# Replacements in a nanobody modelled against a GmrSD domain

The target is a GmrSD restriction endonucleases N-terminal domain-containing protein from Gammaproteobacteria: MINLDEFKPPYEVYIDKSTIYHFLSLNNEGALNFDQPYQRAYEWETKEQQAFLNSLLAGHDIGKVAVSAHETNPHLINVVDGKQRLTTGLKFFAGELPFLHEGKEWFFNNPKHFSLPDQRELKKRTLTQAMLAYKSGKGVSLVDQVDYFERINYSGKPLPKEHFEKLQVLRTQIEA

The starting binder is a nanobody: EVQLVESGGGLVQAGGSLRLSCVASGIISGLKLAAWYRQPPGNERDWVATITEGSPDYADSVKGRFTVSRDNAKNTLYLQMNSLEPEDTATYYCWDYMKFIWGQGTLVTVSS

In silico complex, binder last:
């Protein structure tokens, strides 16, 4: 019989709603740390960026961001997961990354592109925020941040090429 | 933007009671993982109480006298302070662990 306690990490994960615009405020104060050792560089290119912005504009689920208070600096907040999503959203709300539509670039901060009421509506778009903390409320250690990062990123890995090919063969056999 | 606004502070005699409120306002409800802190004059902020899913925890100095509670429908955190002592004199702050924001504080003065 599985003992669930064996799989429980030493930290809690608290879930709530937030907005990218709230994170913009934190970033403008210099509070966000994107550069923990387990993080990748910002890698999204136009295709991924525009797909994310399309979901943001549509009011669809734009995913999750996971954070933890910095383990030693009380002024810093670690972005443990969601760096690509959050960075893209921050660039858009900062007016640095346009939405591409009908052959034109549409910048958030330009009222001829997004009316002031629409700008206010877009600022309200929510995302899921996870926060990693010990029961004391303290931010989690680097090791525990890595543990969380690995757990959630394994579930998002694409299938190995070999496995994908096996699935295609199986589908062909079923259709025959 | 989320803002926290404390209220309910004031002057009270020793042995008296006050109820503080912290209202989260803005686009998103806050206070999912929240705390009360207090800053006595000339001192650092001290932790008072934390509330999560209704399982509050308290600093030893306030146990039995203070009760934290939450009204999710009103996005409001409460601190009921009973049997107040002059040492409870402080500016009381609400803290949202999820959003990393402080309220502006409400002053409580307990006179002898």
């Amino acid at each position: 019989m599985i003992n669930l306690d064996e799989f429980k990490p030493p930290y809690e994960v608290y879930i709530d709603k937030s907005t990218i615009y709230h994170f913009l405020s934190l970033n403008n104060e210099g509070a966000l740390n994107f550069d923990q050792p387990y993080q990748r560089a910002y890698e999204w290119e136009t295709k991924e960026q525009q797909a994310f912005l399309n979901s943001l504009l549509a009011g669809h689920d734009i995913g999750k961001v996971a954070v933890s208070a910095h383990e030693t600096n009380p002024h810093l907040i670690n972005v443990v997961d969601g760096k690509q999503r959050l960075t893209t959203g921050l660039k858009f709300f900062a007016g640095e990354l346009p939405f591409l539509h009908e052959g034109k670039e549409w910048f958030f901060n330009n009222p001829k592109h997004f009316s002031l009421p629409d700008q206010r509506e877009l600022k309200k778009r929510t995302l899921t925020q996870a926060m990693l903390a010990y029961k004391s409320g303290k931010g989690v250690s680097l090791v525990d941040q890595v543990d969380y990062f690995e757990r959630i990123n394994y579930s998002g890995k694409p299938l190995p090429k070999e496995h994908f090919e096996k699935l295609q063969v199986l589908r062909t056999q079923i259709e025959a | 933007e989320v803002q926290l606004v404390e209220s309910g502070g004031g002057l009270v005699q020793a042995g008296g009671s006050l109820r503080l409120s912290c209202v989260a306002s803005g686009i998103i409800s806050g206070l999912k993982l929240a705390a009360w802190y207090r800053q006595p004059p000339g001192n650092e902020r001290d932790w008072v109480a934390t509330i999560t899913e209704g399982s509050p925890d308290y600093a030893d100095s306030v146990k039995g006298r203070f009760t934290v509670s939450r009204d999710n429908a009103k996005n409001t955190l409460y601190l009921q302070m009973n049997s107040l002592e002059p040492e409870d004199t402080a500016t009381y702050y609400c803290w949202d662990y999820m959003k990393f924001i402080w309220g502006q504080g409400t002053l409580v003065t307990v006179s002898s």

The site combines target strands (Tyr14 to Lys17, Ile77, Gln129, Met131), a helix bearing His22, and loops including Lys135 to Lys138. Numbering is sequential along each chain, without an antibody scheme. All structures and outcomes here are computed predictions about the interface, not measurements.

## Round 1: Met98Leu + Phe100Ile

Problem: In the binder's CDR3 loop, Met98 touches target Tyr14, Ile15, Asp16 and Met131, while Phe100 touches Val67, Ala69, Ile77 and Met131. What do branched replacements do?

Solution: Predicted affinity is about unchanged, and the starting design stays the working design. The binder shifts: Leu98 loses target Ile15 and Asp16, while Ile100 trades Val67 and Ala69 for contacts including Phe23 and Leu26. Gains and losses may cancel.

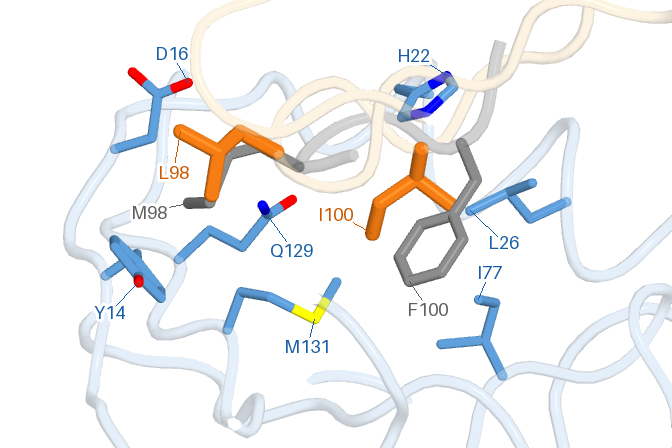
Met98Leu + Phe100Ile near target Tyr14, Leu26 and Met131, with old side chains gray, new ones orange and target residues blue. The close-ups each come from a single predicted structure, whose polar contacts are dashed; a bond that most other predictions lack is treated as absent in the text.

## Round 2: Leu33Phe + Tyr97Trp

Problem: Leu33 in CDR1 touches target Tyr14, and Tyr97 in CDR3 touches Met131 and Gly137. How do larger aromatic groups fare?

Solution: The pair makes little difference to predicted binding and is not kept. Phe33 still meets target Tyr14, and Trp97 exchanges Gly137 for Tyr14, so the bulk apparently just redistributes contact.

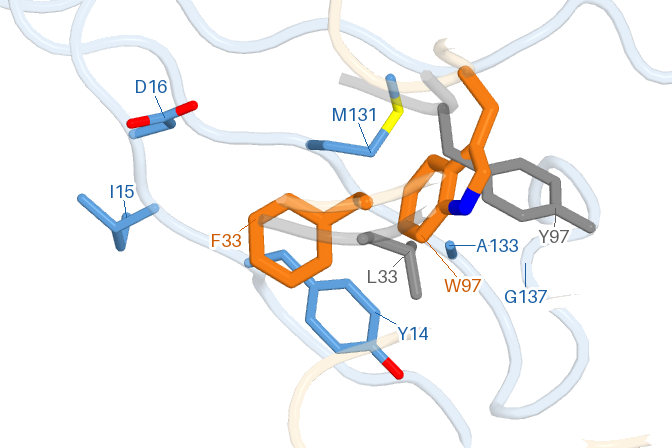
Leu33Phe + Tyr97Trp beside target Tyr14, Met131 and Gly137.

## Round 3: Ile27Asp + Lys99Arg

Problem: Ile27 in CDR1 touches target Lys124. Lys99 forms a salt bridge with target Asp16, hydrogen-bonds to Lys17's backbone and His22, and touches Ser18. What follows from changing both?

Solution: Predicted affinity is lower, so both are dropped. The binder shifts and Asp27 finds no stable partner. Arg99 retains target Asp16 and His22 but loses Lys17 and Ser18. Either replacement could be responsible.

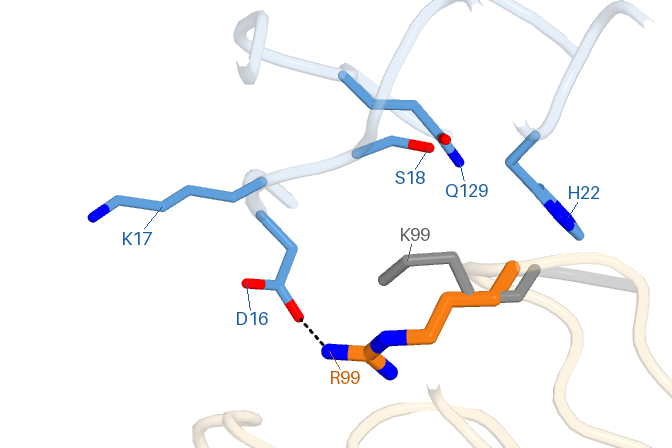
Lys99Arg near target Asp16, Lys17 and His22.

## Round 4: Thr50His + Asp57Thr + Tyr97Gln

Problem: Thr50 and Asp57 in CDR2 have no stable target contacts, while Tyr97 touches target Met131 and Gly137. What does this polar trio do?

Solution: It is predicted to strengthen binding and enters the working design. His50 and Gln97 hydrogen-bond to the backbone of target Gly137, and Thr57 to that of Ser136. Glycine leaves its backbone accessible, and these bonds plausibly secure the loop, though no single replacement can be credited.

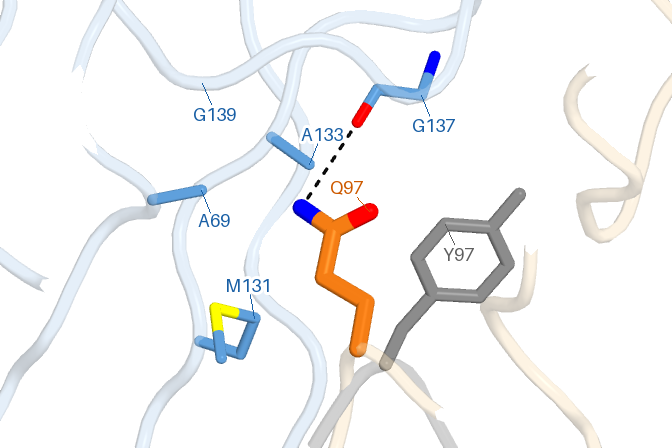
Tyr97Gln beside target Met131 and Gly137.

## Round 5: Lys32Arg + Phe100Ile

Problem: Lys32 in CDR1 hydrogen-bonds to the backbone of target Ile15. Phe100 now touches target Leu26, Ala31, His75, Leu76 and Ile77. How does binding respond?

Solution: Predicted affinity is higher, and both are carried forward. Arg32 only grazes target Tyr14 and Ile15, while Ile100 sits against Leu26, Ile77 and Met131. A compact side chain may suit this hydrophobic patch, although Ile100 brought no net gain alongside Leu98 in round 1.

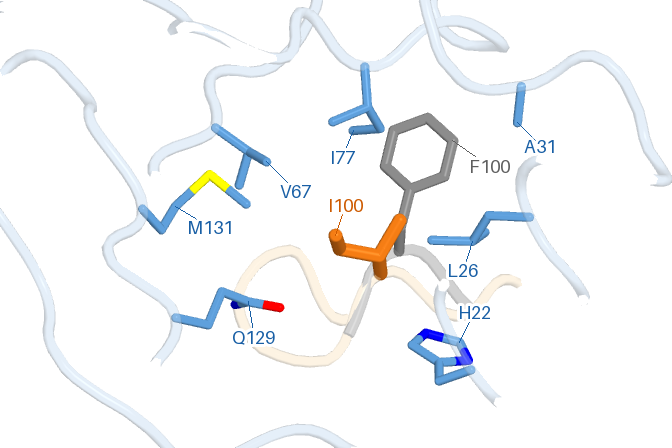
Phe100Ile among target Leu26, Ile77 and Met131.

## Round 6: Thr52Ser + Ile100Leu

Problem: Thr52 in CDR2 hydrogen-bonds to the backbone of target Lys135, and Ile100 touches Leu26, Ile77 and Met131. What do close chemical relatives do here?

Solution: They are predicted to weaken binding greatly and are discarded. Ser52 keeps its bond, and Leu100 adds target His22 and Phe23. Binder Trp95 loses target Ala69, but the contacts hardly explain so large a drop.

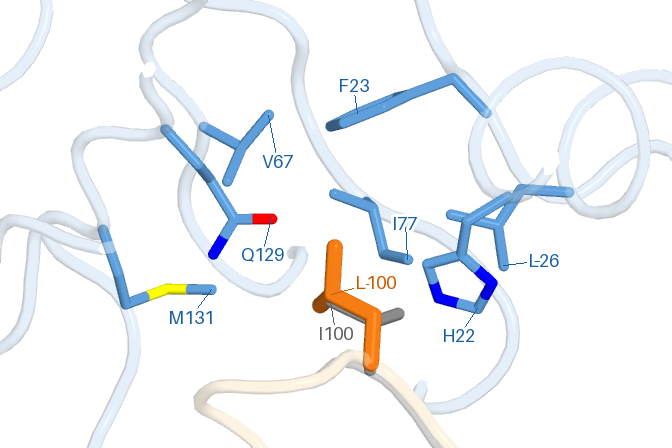
Ile100Leu near target Phe23, Leu26 and Ile77.

## Round 7: His50Thr + Thr57Asp + Ile100Phe

Problem: His50 and Thr57 bond to the backbone of target Gly137 and Ser136, and Ile100 occupies the hydrophobic patch. What if all three revert?

Solution: Predicted affinity is much lower, and the working design stands. Thr50 bonds to target Ser136, Asp57 scarcely reaches it, and Phe100 adds Val67 and Ala69. Binder Tyr37 and Arg45 lose target Pro74 and His75. A looser hold on both loops probably contributes.

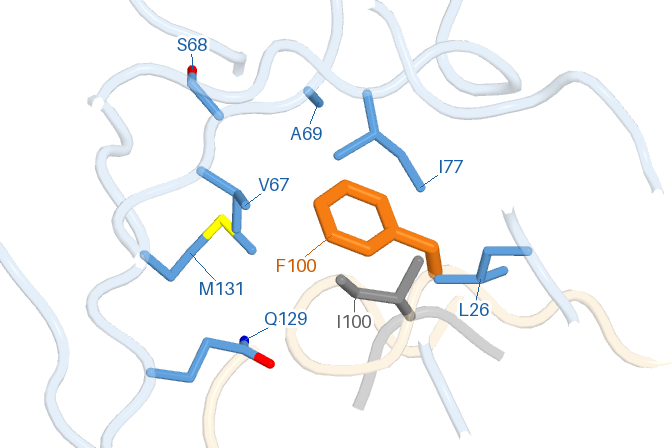
Ile100Phe near target Val67, Ala69 and Ile77.

## Round 8: His50Gln + Gln97Leu

Problem: His50 and Gln97 both hydrogen-bond to target Gly137's backbone. How do an amide and a hydrocarbon serve in their places?

Solution: Predicted binding is far weaker, so neither stays. Gln50 bonds to the backbone of target Tyr134 instead, while Leu97, whose side chain cannot hydrogen-bond, touches Tyr14 and Met131. Losing both Gly137 bonds is a likely cause.

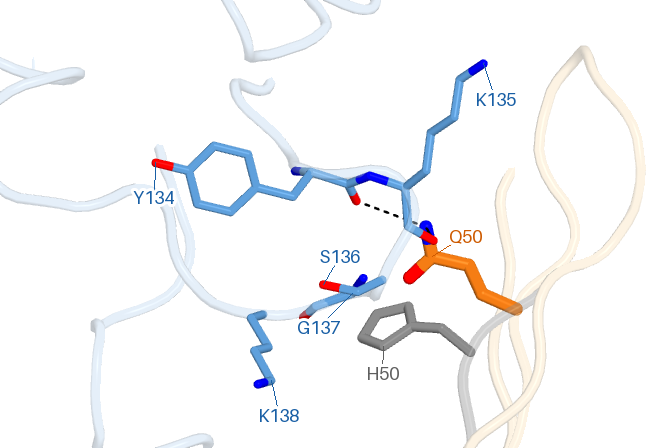
His50Gln beside target Tyr134 to Lys138.

## Round 9: Ile28Thr + Met98Leu

Problem: Ile28 in CDR1 now has no stable target contact. Met98 touches target Tyr14, Asp16 and Met131, and its backbone bonds to Gln129. What changes with this pair?

Solution: The pair is predicted to strengthen binding and joins the working design. Thr28 has no stable partner, and Leu98 preserves methionine's contacts. Binder Leu33 gains target Ala133 and Glu53 gains Tyr14, while Thr52 loses its Lys135 bond. Less flexible leucine may settle the interface, but its effect is not isolated.

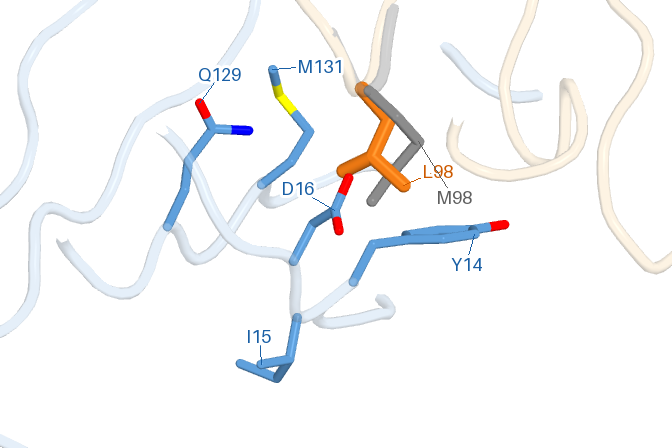
Met98Leu beside target Tyr14, Asp16 and Met131.

## Round 10: Thr52Ser + Lys99Pro

Problem: Thr52 brushes target Tyr14 and Lys135 to Gly137. Lys99 pairs with target Asp16 and bonds to Lys17 and His22. What do serine and proline do?

Solution: Predicted affinity is far lower, and both are rejected. The binder cannot be placed reliably, so new contacts are unknown. Proline lacks lysine's charge and backbone NH, a plausible cause, though Ser52 also featured in round 6's drop.

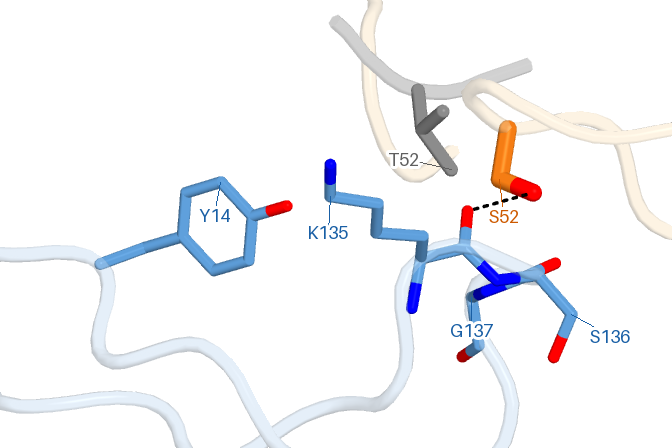
Thr52Ser with target Tyr14 and Lys135 to Gly137.

## Round 11: Leu33Phe + Leu98Ile

Problem: Leu33 touches target Tyr14 and Ala133, and Leu98 touches Tyr14, Asp16 and Met131. How do different hydrophobic shapes compare?

Solution: They are predicted to weaken binding sharply and are set aside. Phe33 adds target Lys135 and Gly137, Ile98 loses Asp16 and Met131, and binder His50 loses its Gly137 bond. Since Phe33 was tolerated in round 2, isoleucine's branch near the backbone is suspect, though the ring may now crowd the loop.

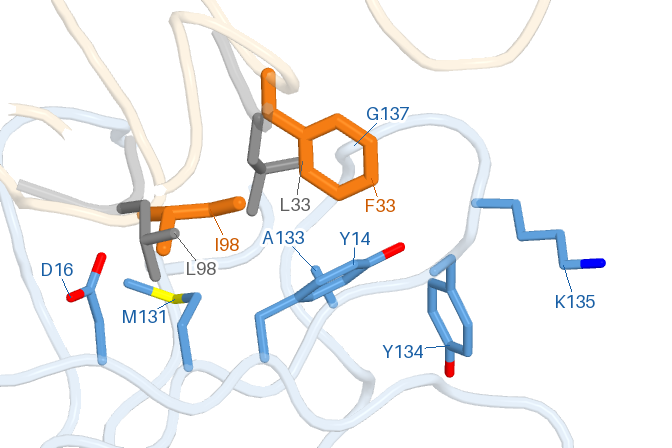
Leu33Phe + Leu98Ile near target Tyr14, Met131 and Gly137.

## Round 12: Ser55Gly + Lys99Arg

Problem: Ser55 in CDR2 has no stable target contact, while Lys99 engages target Asp16, Lys17 and His22. What is the effect in this setting?

Solution: Predicted affinity holds roughly level, and the working design remains. Gly55 gains no partner. Arg99 loses target Lys17 but keeps Asp16 and His22, suggesting that either positive residue can serve. Round 3's decline may therefore reflect Asp27 or the different background.

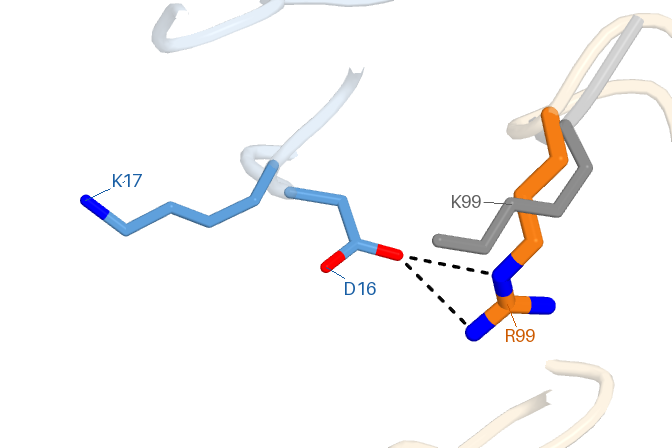
Lys99Arg beside target Asp16 and Lys17.

## Round 13: His50Thr + Thr57Asp

Problem: His50 and Thr57 still bond to target Gly137 and Ser136. What happens when only these two revert?

Solution: Predicted affinity is lower, so the reversions are dropped. Thr50 and Asp57 merely skim the target loop, without either hydrogen bond. This supports His50 and Thr57 as a pair. The decline is smaller than in round 7, hinting that Ile100 also matters, though the backgrounds differ.

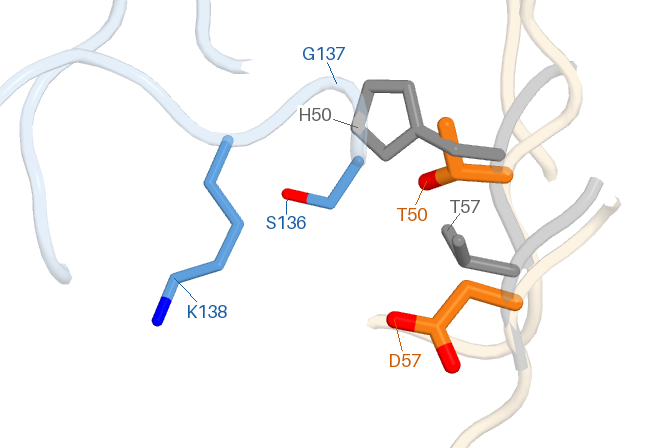
His50Thr + Thr57Asp beside target Ser136, Gly137 and Lys138.

## Round 14: Leu33Ile + Gln97His + Lys99His

Problem: Leu33 touches target Tyr14 and Ala133, Gln97 bonds to Gly137, and Lys99 pairs with Asp16. How does this combination behave?

Solution: Predicted binding weakens greatly, and none is kept. No trustworthy bound arrangement emerges. Histidine is shorter than lysine and mostly neutral, so it may forfeit the salt bridge, but the other replacements could contribute.

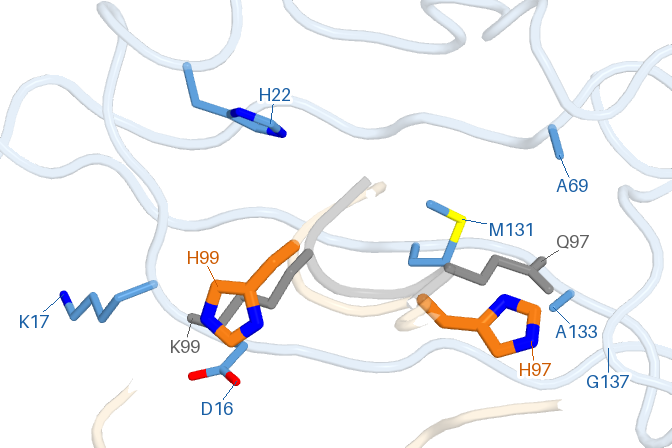
Gln97His + Lys99His with target Asp16, Met131 and Gly137.

## Round 15: Arg32Gly + His50Asn + Leu98Arg

Problem: Arg32 now bonds to the backbone of target Ile15, His50 bonds to Gly137, and Leu98 touches Tyr14, Asp16 and Met131. What results from replacing all three?

Solution: Predicted affinity is much lower, leaving the working design unchanged. Gly32 loses contact, and Asn50 bonds to target Ser136 instead. Arg98 gains a salt bridge with Asp16 but loses Met131. The added charge pair apparently cannot offset these losses.

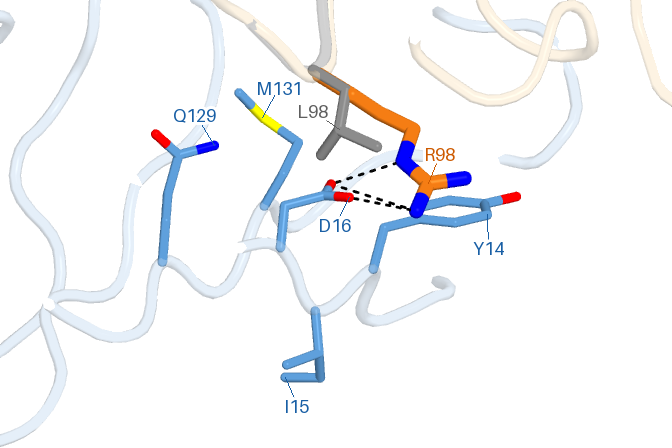
Leu98Arg near target Tyr14, Asp16 and Met131.

## The resulting design

The best design comes from round 9 and carries Ile28Thr + Lys32Arg + Thr50His + Asp57Thr + Tyr97Gln + Met98Leu + Phe100Ile. Its predicted affinity is far higher than the start's, and its interface is modelled with confidence.

Its sequence is: EVQLVESGGGLVQAGGSLRLSCVASGITSGLRLAAWYRQPPGNERDWVAHITEGSPTYADSVKGRFTVSRDNAKNTLYLQMNSLEPEDTATYYCWDQLKIIWGQGTLVTVSS

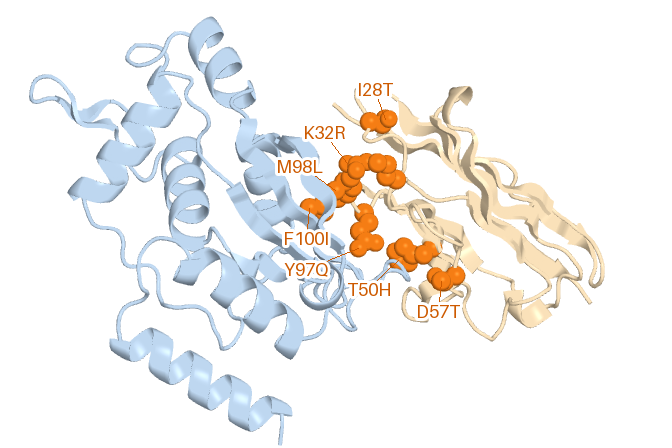
The whole complex, with the target pale blue, the binder pale orange and side chains that differ from the start as orange spheres.

## What this target wants from a binder

The predictions favor hydrogen bonds to the target's loop backbone, from binder His50 and Gln97 to Gly137 and from Thr57 to Ser136. They also favor a long, positive side chain at binder position 99, facing target Asp16, with Arg32 bonding to the nearby Ile15 backbone.

Between these polar contacts, moderately sized hydrophobic residues fare best: binder Leu33 against target Tyr14 and Ala133, Leu98 against Tyr14 and Met131, and Ile100 against Phe23, Leu26, Ile77 and Met131. The binder's framework adds Tyr37, Arg45 and Trp102 at target Pro74 and His75, and Trp47 at Lys138.

The predictions argue against removing the loop bonds or the charge at 99, and for caution with serine at 52, isoleucine or arginine at 98, and leucine at 100. Because replacements came in groups, these preferences for individual positions remain inferences.